The target is the myosin-2 essential light chain from Endopterygota.

Target sequence: MARYFKEQDIDEFRECFYLFARSGQINNLDELTVIMRSLGLSPTIQELVSYLKQKNGKMSFADFLDIMHQHSKVESLPDEVIAAFKAADPQNKGTISARQLRNLLQNWGEGLSMREVDNIFREANVNNNSTVRYADFVKIACAPVPDYY

Starting binder: MDATDREIDRLAAAEDLTGLMRLFIRARRQTPRDDPAWRRYRYRILSALAELGPDDPEVVIFLGIYQLTFHYVLRAAQ

A model of the two together, with the target as the first chain:
């Protein structure tokens, strides 16, 4: 397990793991997601669900290191989010209207509030009547979690 | 096992992907965020979608948008 990672990396993983897995184990999808995202990774939902099932719904630190090694072979953020936009773009224009984007953000997933979408649109320089290049939008919207992880 | 859990079971057994996505949205709106039941519903529904419809276009959209919006909520909480 440790043979696949430098000792400094393992120390960083351990610190992050125990910061968010307060019971000493990862017990749910949210904890696994937060820990991996805080370490700068971007696992897809399909991957996260698979990893958690692989470890029977709970992960020790040793289990987590095994998952981190496994994941290192396939890491690609923003692949899941880009795939979602591509699925909504059958003509492969590379764009989505700002109105369609707002509808997706407000009505699907966590269901962002109007204010939350206004904030992300401001950050990404999206005007409400514009056409959005979703690759550019994803780069800004999927920015890493701040250092307080 | 409550009524939402039974509905998740029924929809998953029927492989009703649209029903699972609709149930997710309803459960999100009706269940307090700090209720342990919400974490259970979320996990169970997302798992069913990922297993039953990994290549279904609407599931792909739904899961990707969930990932993006969850990331934004997490980032904003910092």
């Amino acid at each position: 397990m440790a043979r696949y990672f430098k000792e400094q990396d393992i120390d960083e993983f351990r610190e992050c793991f125990y910061l968010f897995a307060r019971s000493g184990q990862i017990n749910n999808l949210d904890e696994l997601t937060v820990i991996m995202r805080s370490l700068g990774l971007s696992p897809t939902i399909q991957e996260l669900v698979s990893y958690l099932k692989q470890k029977n719904g709970k992960m020790s630190f040793a289990d987590f290191l095994d998952i981190m090694h496994q994941h290192s072979k396939v890491e690609s953020l923003p692949d899941e989010v880009i795939a979602a936009f591509k699925a909504a773009d059958p003509q492969n224009k590379g764009t989505i209207s700002a109105r369609q984007l707002r509808n997706l953000l407000q009505n699907w997933g966590e269901g962002l509030s109007m204010r939350e979408v206004d904030n992300i649109f401001r950050e990404a320089n999206v005007n409400n009547n514009s056409t959005v290049r979703y690759a550019d939008f994803v780069k800004i919207a999927c920015a890493p979690v701040p250092d307080y992880y | 096992m409550d009524a939402t859990d039974r509905e998740i079971d029924r929809l998953a057994a029927a492989e009703d992907l649209t029903g699972l996505m609709r149930l997710f949205i309803r459960a999100r709106r009706q269940t307090p965020r700090d209720d342990p039941a919400w974490r259970r519903y979320r996990y169970r529904i997302l798992s069913a979608l990922a297993e039953l419809g990994p290549d279904d276009p609407e599931v792909v959209i739904f899961l990707g948008i969930y990932q993006l919006t969850f990331h934004y909520v997490l980032r904003a909480a910092q």

Every structure and binding verdict here comes from computational prediction, not measurement.

## Round 1: positions 66 and 67

Does the binder attach better after Tyr66→Val and Gln67→Glu, both in its fourth helix?

Prediction: No, about as before. Valine keeps tyrosine's contacts with target Ile45 and Gly109 but loses Glu110. Glutamate trades target Arg37 and Glu80 for Thr44, and its hydrogen bond goes to the backbone of Ile45 instead of Pro43. These exchanges bring no net gain, so the starting binder remains the current lead.

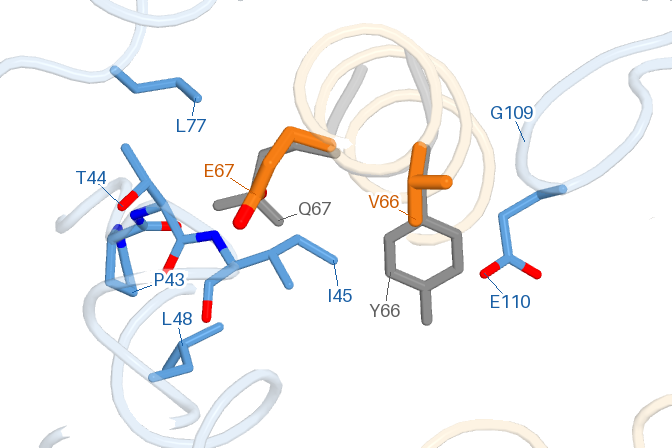
Tyr66→Val and Gln67→Glu, with old side chains gray, new ones orange, and target residues, including Ile45 and Gly109, blue. Throughout, dashed lines are the polar contacts of just the one model drawn; the discussion ignores those that don't recur across predictions.

## Round 2: position 47

Would Ser47→Ala, in the binder's third helix, be worth keeping?

Prediction: Yes, binding improves. Serine only grazes target Val49, while alanine also brushes Leu29 and Ile45. Elsewhere, binder Glu58 gains contact with target Trp108. Removing a hydroxyl may suit the nonpolar neighbors, and alanine generally stabilizes helices. The mutation is kept.

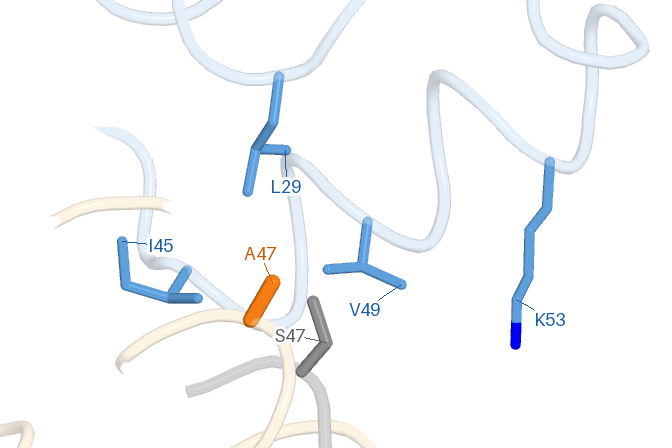
Ser47→Ala with target Leu29, Ile45, Val49 and Lys53.

## Round 3: position 46

Should Leu46→Thr, one position earlier in that helix, be carried forward?

Prediction: Yes, it seems to boost binding. Both side chains rest against target Ile45, so the local contact explains little. A new salt bridge between binder Arg33 and target Glu116 may contribute, although binder Arg28 loses its hydrogen bond to target Gly109. Threonine joins the current lead.

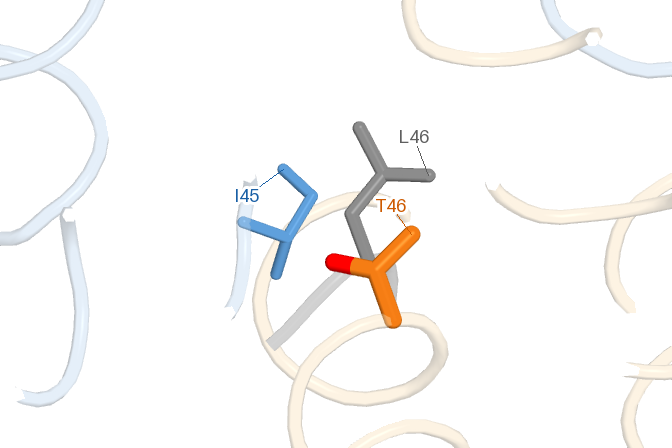
Leu46→Thr beside target Ile45.

## Round 4: positions 46 and 67

Does the binder bind better with Thr46→Ile in helix 3 and Gln67→Tyr in helix 4?

Prediction: No, worse. Isoleucine leaves target Ile45 and only skims Arg37, while the bulky tyrosine meets target Gly40 in place of Thr44 and Leu77. Either mutation could be responsible, and neither is kept.

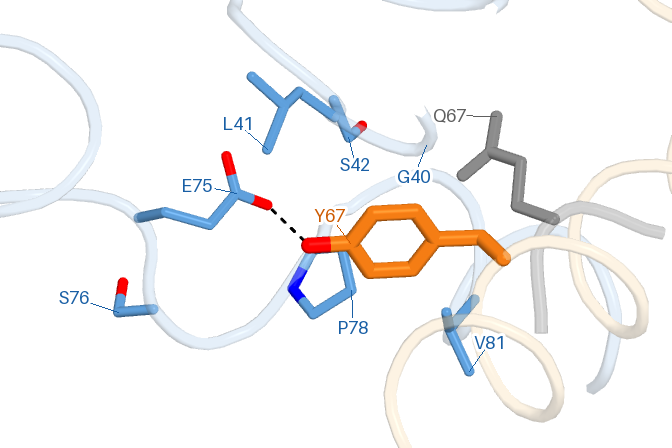
Gln67→Tyr with target Gly40, Leu41, Ser42 and Val81.

## Round 5: position 74

After Leu74→Lys, late in helix 4, does the binder attach more firmly?

Prediction: No, much as before. Leucine lies against target Arg37, whereas the positively charged lysine forms salt bridges with target Asp9 and Glu12. The cost of drawing charges out of water may offset their attraction. The current lead keeps leucine.

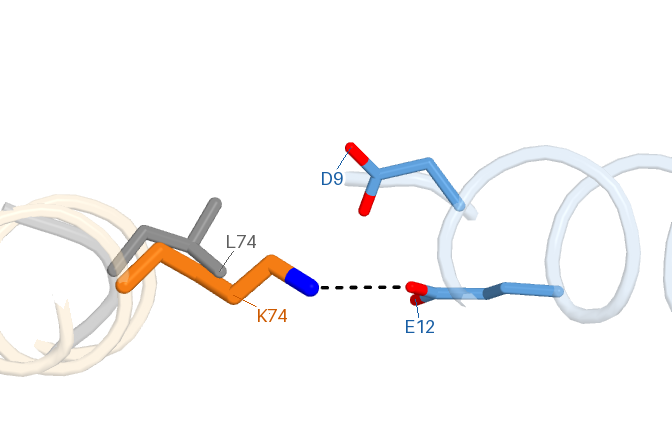
Leu74→Lys with target Asp9 and Glu12, the old binder overlaid on the new pose.

## Round 6: position 68

If Leu68→Lys were adopted in the middle of helix 4, would it help binding?

Prediction: No, binding declines sharply. Leucine sits among target Val81, Leu105 and Ala141, all nonpolar. The lysine variant cannot be placed reliably on the target, plausibly because this patch offers nothing to balance a buried charge. Leucine stays.

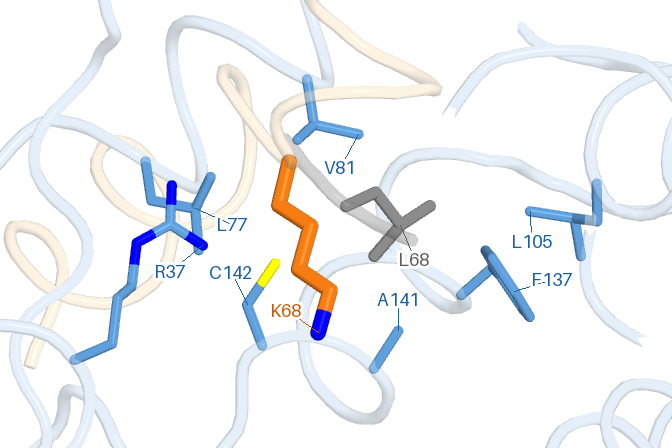
Leu68→Lys overlaid on the earlier pose, with target Val81, Leu105 and Ala141.

## Round 7: position 24

Should Phe24→Tyr, in the binder's second helix, go into the design?

Prediction: No, it seems to undermine binding. Both rings contact target Gly109, and the added hydroxyl gains no partner. The salt bridge from binder Arg33 to target Glu116 disappears, which may matter, but the local contacts leave the decline unexplained. The mutation is dropped.

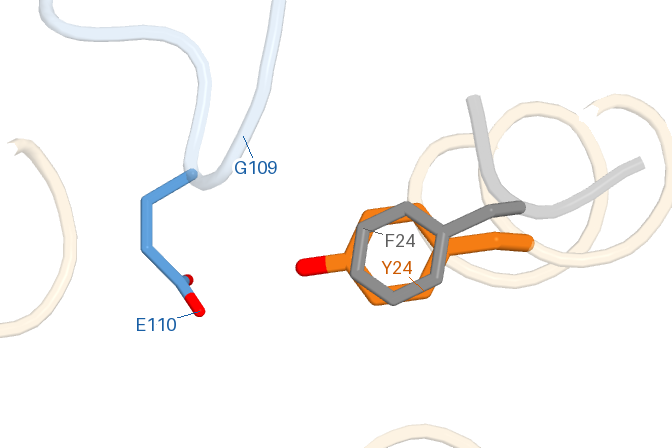
Phe24→Tyr with target Gly109 and Glu110.

## Round 8: position 68

Does the binder hold the target better with Leu68→Tyr in helix 4?

Prediction: No, far worse. In place of leucine's fit against target Val81, Leu105 and Ala141, there is no dependable bound arrangement. Tyrosine and lysine are both longer than leucine and end in polar groups, suggesting that this site prefers a compact, nonpolar side chain. The current lead is unchanged.

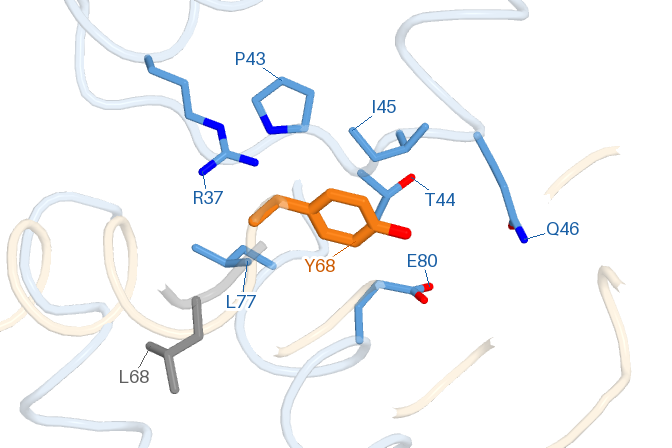
Leu68→Tyr superimposed on the earlier pose, with target Arg37, Ile45, Leu77 and Glu80.

## Round 9: position 57

Can you say whether Pro57→Leu, early in helix 4, makes the binder attach better?

Prediction: No, it attaches less well. Proline only brushes target Ala87, and leucine makes fuller contact, so packing does not explain the loss. Proline often suits the first turn of a helix and may help set its position here. It is retained.

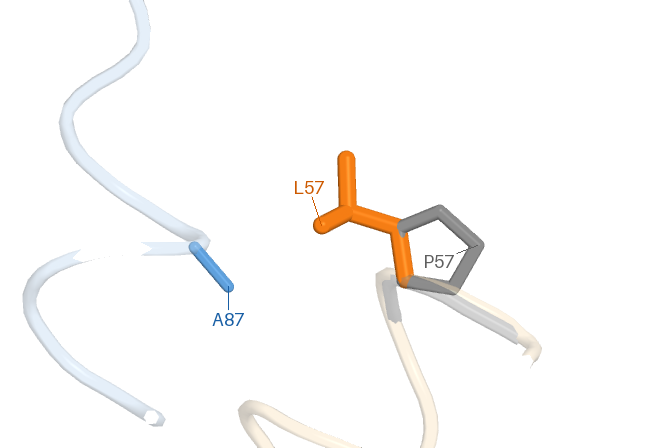
Pro57→Leu beside target Ala87, the old binder overlaid on the new pose.

## Round 10: position 61

Would Ile61→Leu, in helix 4, be worth adopting?

Prediction: Yes, binding improves greatly. Isoleucine contacts target Ala87, Ala88 and Trp108; leucine keeps the last two and reaches Phe85. Binder Val60 also gains target Ala84 and Ala87, and binder Ile25 meets target Trp108. Moving the side chain's branch one carbon outward seems to seat the binder better on this hydrophobic surface. This variant becomes the current lead.

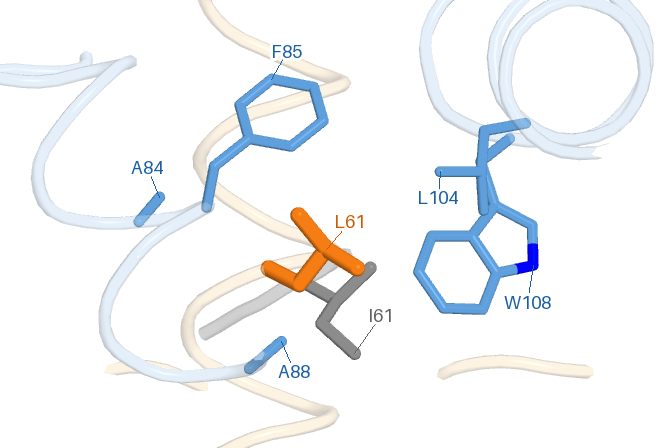
Ile61→Leu with target Phe85, Ala88 and Trp108, the old binder overlaid on the new pose.

## Round 11: positions 27 and 43

Should Ala27→Leu in helix 2 and Tyr43→Phe in helix 3 be carried forward?

Prediction: Optional, as binding seems unaffected. Neither position touches the target consistently before or after, so the added hydrophobicity probably has nothing to engage. Binder Arg33 loses a salt bridge to target Glu110 without evident cost. The pair is left out.

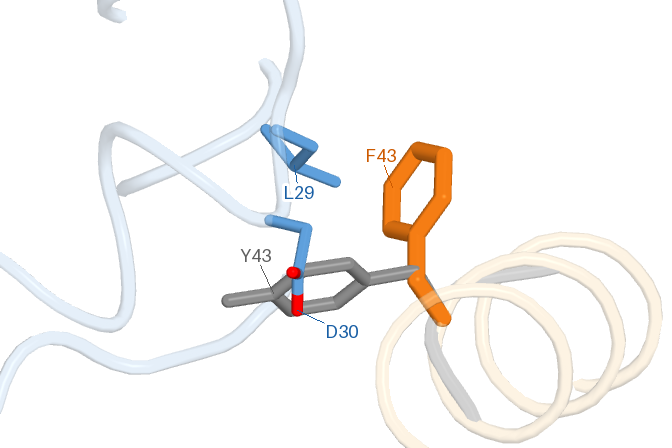
Tyr43→Phe with target Leu29 and Asp30, the old binder overlaid on the new pose.

## Round 12: position 67

Does the binder bind better with Gln67→Leu in helix 4?

Prediction: No, about the same. Glutamine forms a hydrogen bond with target Glu80. Leucine cannot, but it leans against target Leu77 and Glu80, apparently an even trade. Glutamine stays.

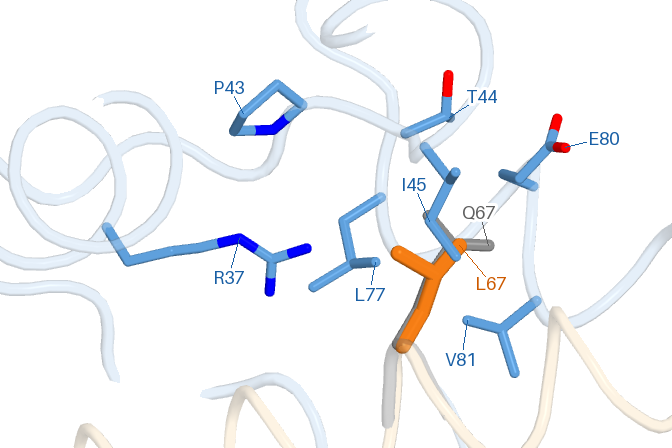
Gln67→Leu with target Leu77, Glu80 and Val81, the old binder overlaid on the new pose.

## Round 13: positions 66 and 70

After Tyr66→Gly and Phe70→Leu, a turn apart in helix 4, is the attachment stronger?

Prediction: Yes, the binder attaches better. Tyrosine's contact with target Gly109 dwindles to a light touch with glycine, while leucine preserves phenylalanine's contact with target Glu110. Removing two rings may ease crowding against this target loop, though no new contact accounts for the gain and neither mutation can be credited alone. Both enter the current lead.

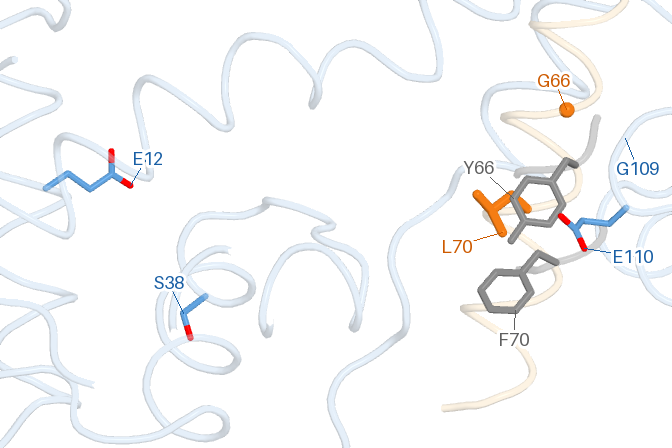
Tyr66→Gly and Phe70→Leu with target Glu12, Ser38, Gly109 and Glu110.

## Round 14: position 24

If Phe24→Gln were adopted in helix 2, would it be worth keeping?

Prediction: Not especially, since binding barely changes. Phenylalanine rests on target Gly109, which glutamine scarcely reaches. The ring therefore seems dispensable, even though the larger tyrosine fares worse. Phenylalanine remains.

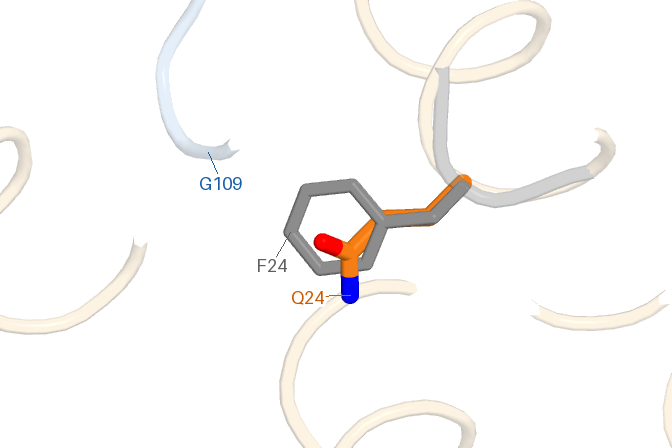
Phe24→Gln beside target Gly109, the old binder overlaid on the new pose.

## Round 15: position 74

Should Leu74→Gln, in helix 4, go into the design?

Prediction: Optional, with no apparent effect on binding. In the current lead this leucine has no lasting contact with the target, and glutamine finds none either. As with lysine, the position seems to tolerate polarity. The mutation is not taken up.

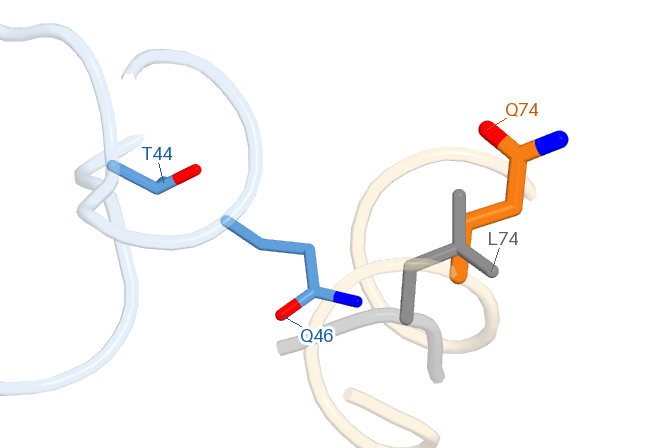
Leu74→Gln with target Thr44 and Gln46.

## Round 16: position 67

With Gly66 and Leu70 now nearby in the binder, does Gln67→Leu give better binding?

Prediction: No, about the same again. Glutamine touches target Leu77 and hydrogen-bonds to Glu80, while leucine simply packs against both. The hydrogen bond appears replaceable, and the current lead stands.

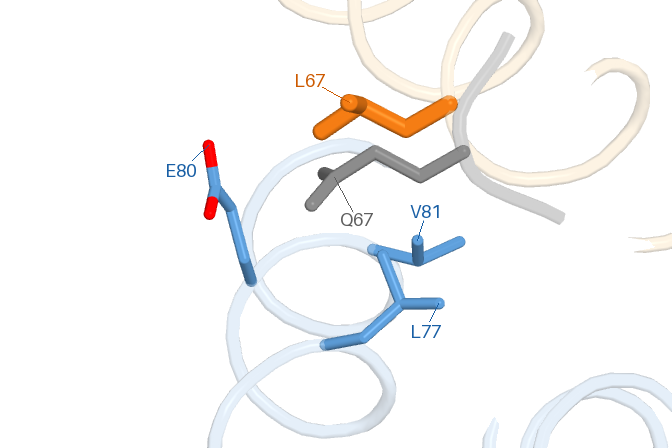
Gln67→Leu with target Leu77, Glu80 and Val81.

## Round 17: position 61

Does the binder attach better after Leu61→Tyr in helix 4?

Prediction: No, it attaches much less well. Tyrosine keeps target Ala88 and Trp108 but exchanges Phe85 for Leu104, and the binder shifts on the target. Binder Ile25 loses target Trp108, and binder Val60 loses target Ala84. The ring is probably too bulky for leucine's place, and new contacts elsewhere do not appear to compensate. Leucine is retained.

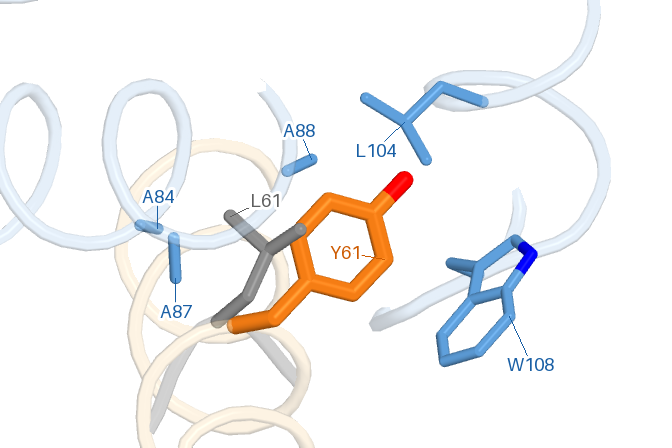
Leu61→Tyr with target Ala88, Leu104 and Trp108, the old binder overlaid on the new pose.

## Round 18: positions 62 and 65

Would Phe62→His and Ile65→Lys, both in helix 4, be worth adopting?

Prediction: No, binding declines steeply. Phenylalanine lies against target Trp108, and isoleucine against target Phe85, Leu104 and Trp108. With both replaced, no trustworthy bound structure emerges. Polar and charged groups probably suit this oily surface poorly, but their separate effects are unknown. Neither is kept.

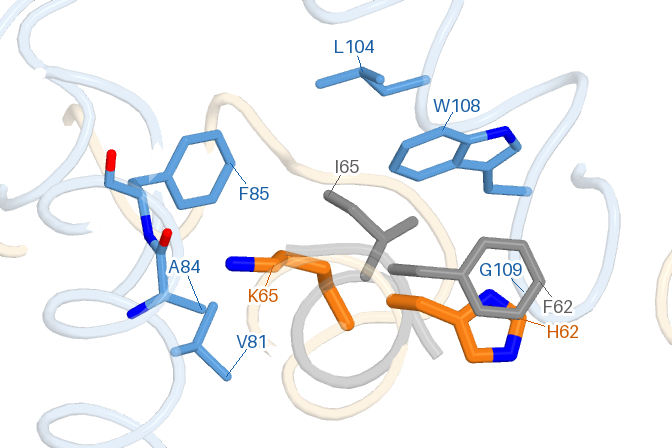
Phe62→His and Ile65→Lys overlaid on the earlier pose, with target Phe85, Leu104 and Trp108.

## What the predictions favor

The best design carries Leu46→Thr, Ser47→Ala, Ile61→Leu, Tyr66→Gly and Phe70→Leu, and is predicted to bind far better than the starting binder.

Final sequence: MDATDREIDRLAAAEDLTGLMRLFIRARRQTPRDDPAWRRYRYRITAALAELGPDDPEVVLFLGIGQLTLHYVLRAAQ

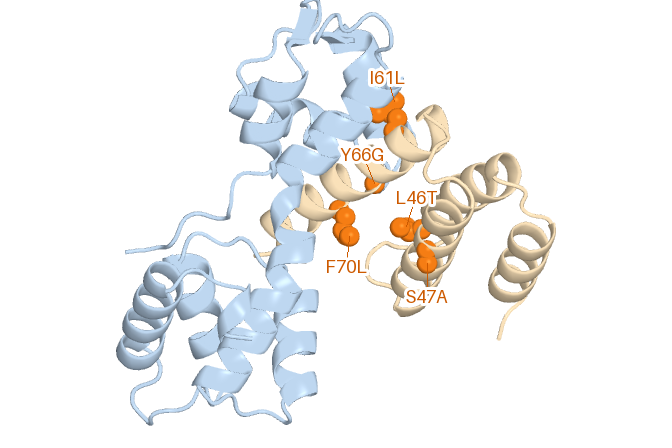
The final complex, with the target pale blue, the binder pale orange and side chains that differ from the start as orange spheres.

The predictions favor a hydrophobic face on binder helix 4. Its Val60, Leu61, Phe62 and Ile65 cover the target surface around Ala84, Phe85, Leu104 and Trp108, while binder Leu68 meets target Val81 and Ala141. Shape appears to matter: leucine is the best residue tried at both 61 and 68. Farther along, binder Thr69 and Tyr72 rest on target Leu112.

Polar contacts surround this core in the model, though no round tests most of them directly. Binder Arg28 and Arg42 form salt bridges with target Glu110, binder Arg33 with target Glu116, and binder Arg75 with target Glu123. Binder His71 hydrogen-bonds to the target backbone at Cys142 and Ala143.

Beside the target loop at Gly109 and Glu110, the smaller binder residues Gly66 and Leu70 are favored as a pair. Binder Thr46, Ala47 and Pro57 are also preferred, despite lying outside the final interface's main contacts. There is some freedom at binder position 67, which accepts glutamine or leucine, and at 74, which accepts leucine, lysine or glutamine.

The predictions argue against tyrosine at binder position 24 and leucine at 57. They argue most strongly against disturbing the hydrophobic face with tyrosine at 61 or 68, lysine at 68, or histidine at 62 combined with lysine at 65.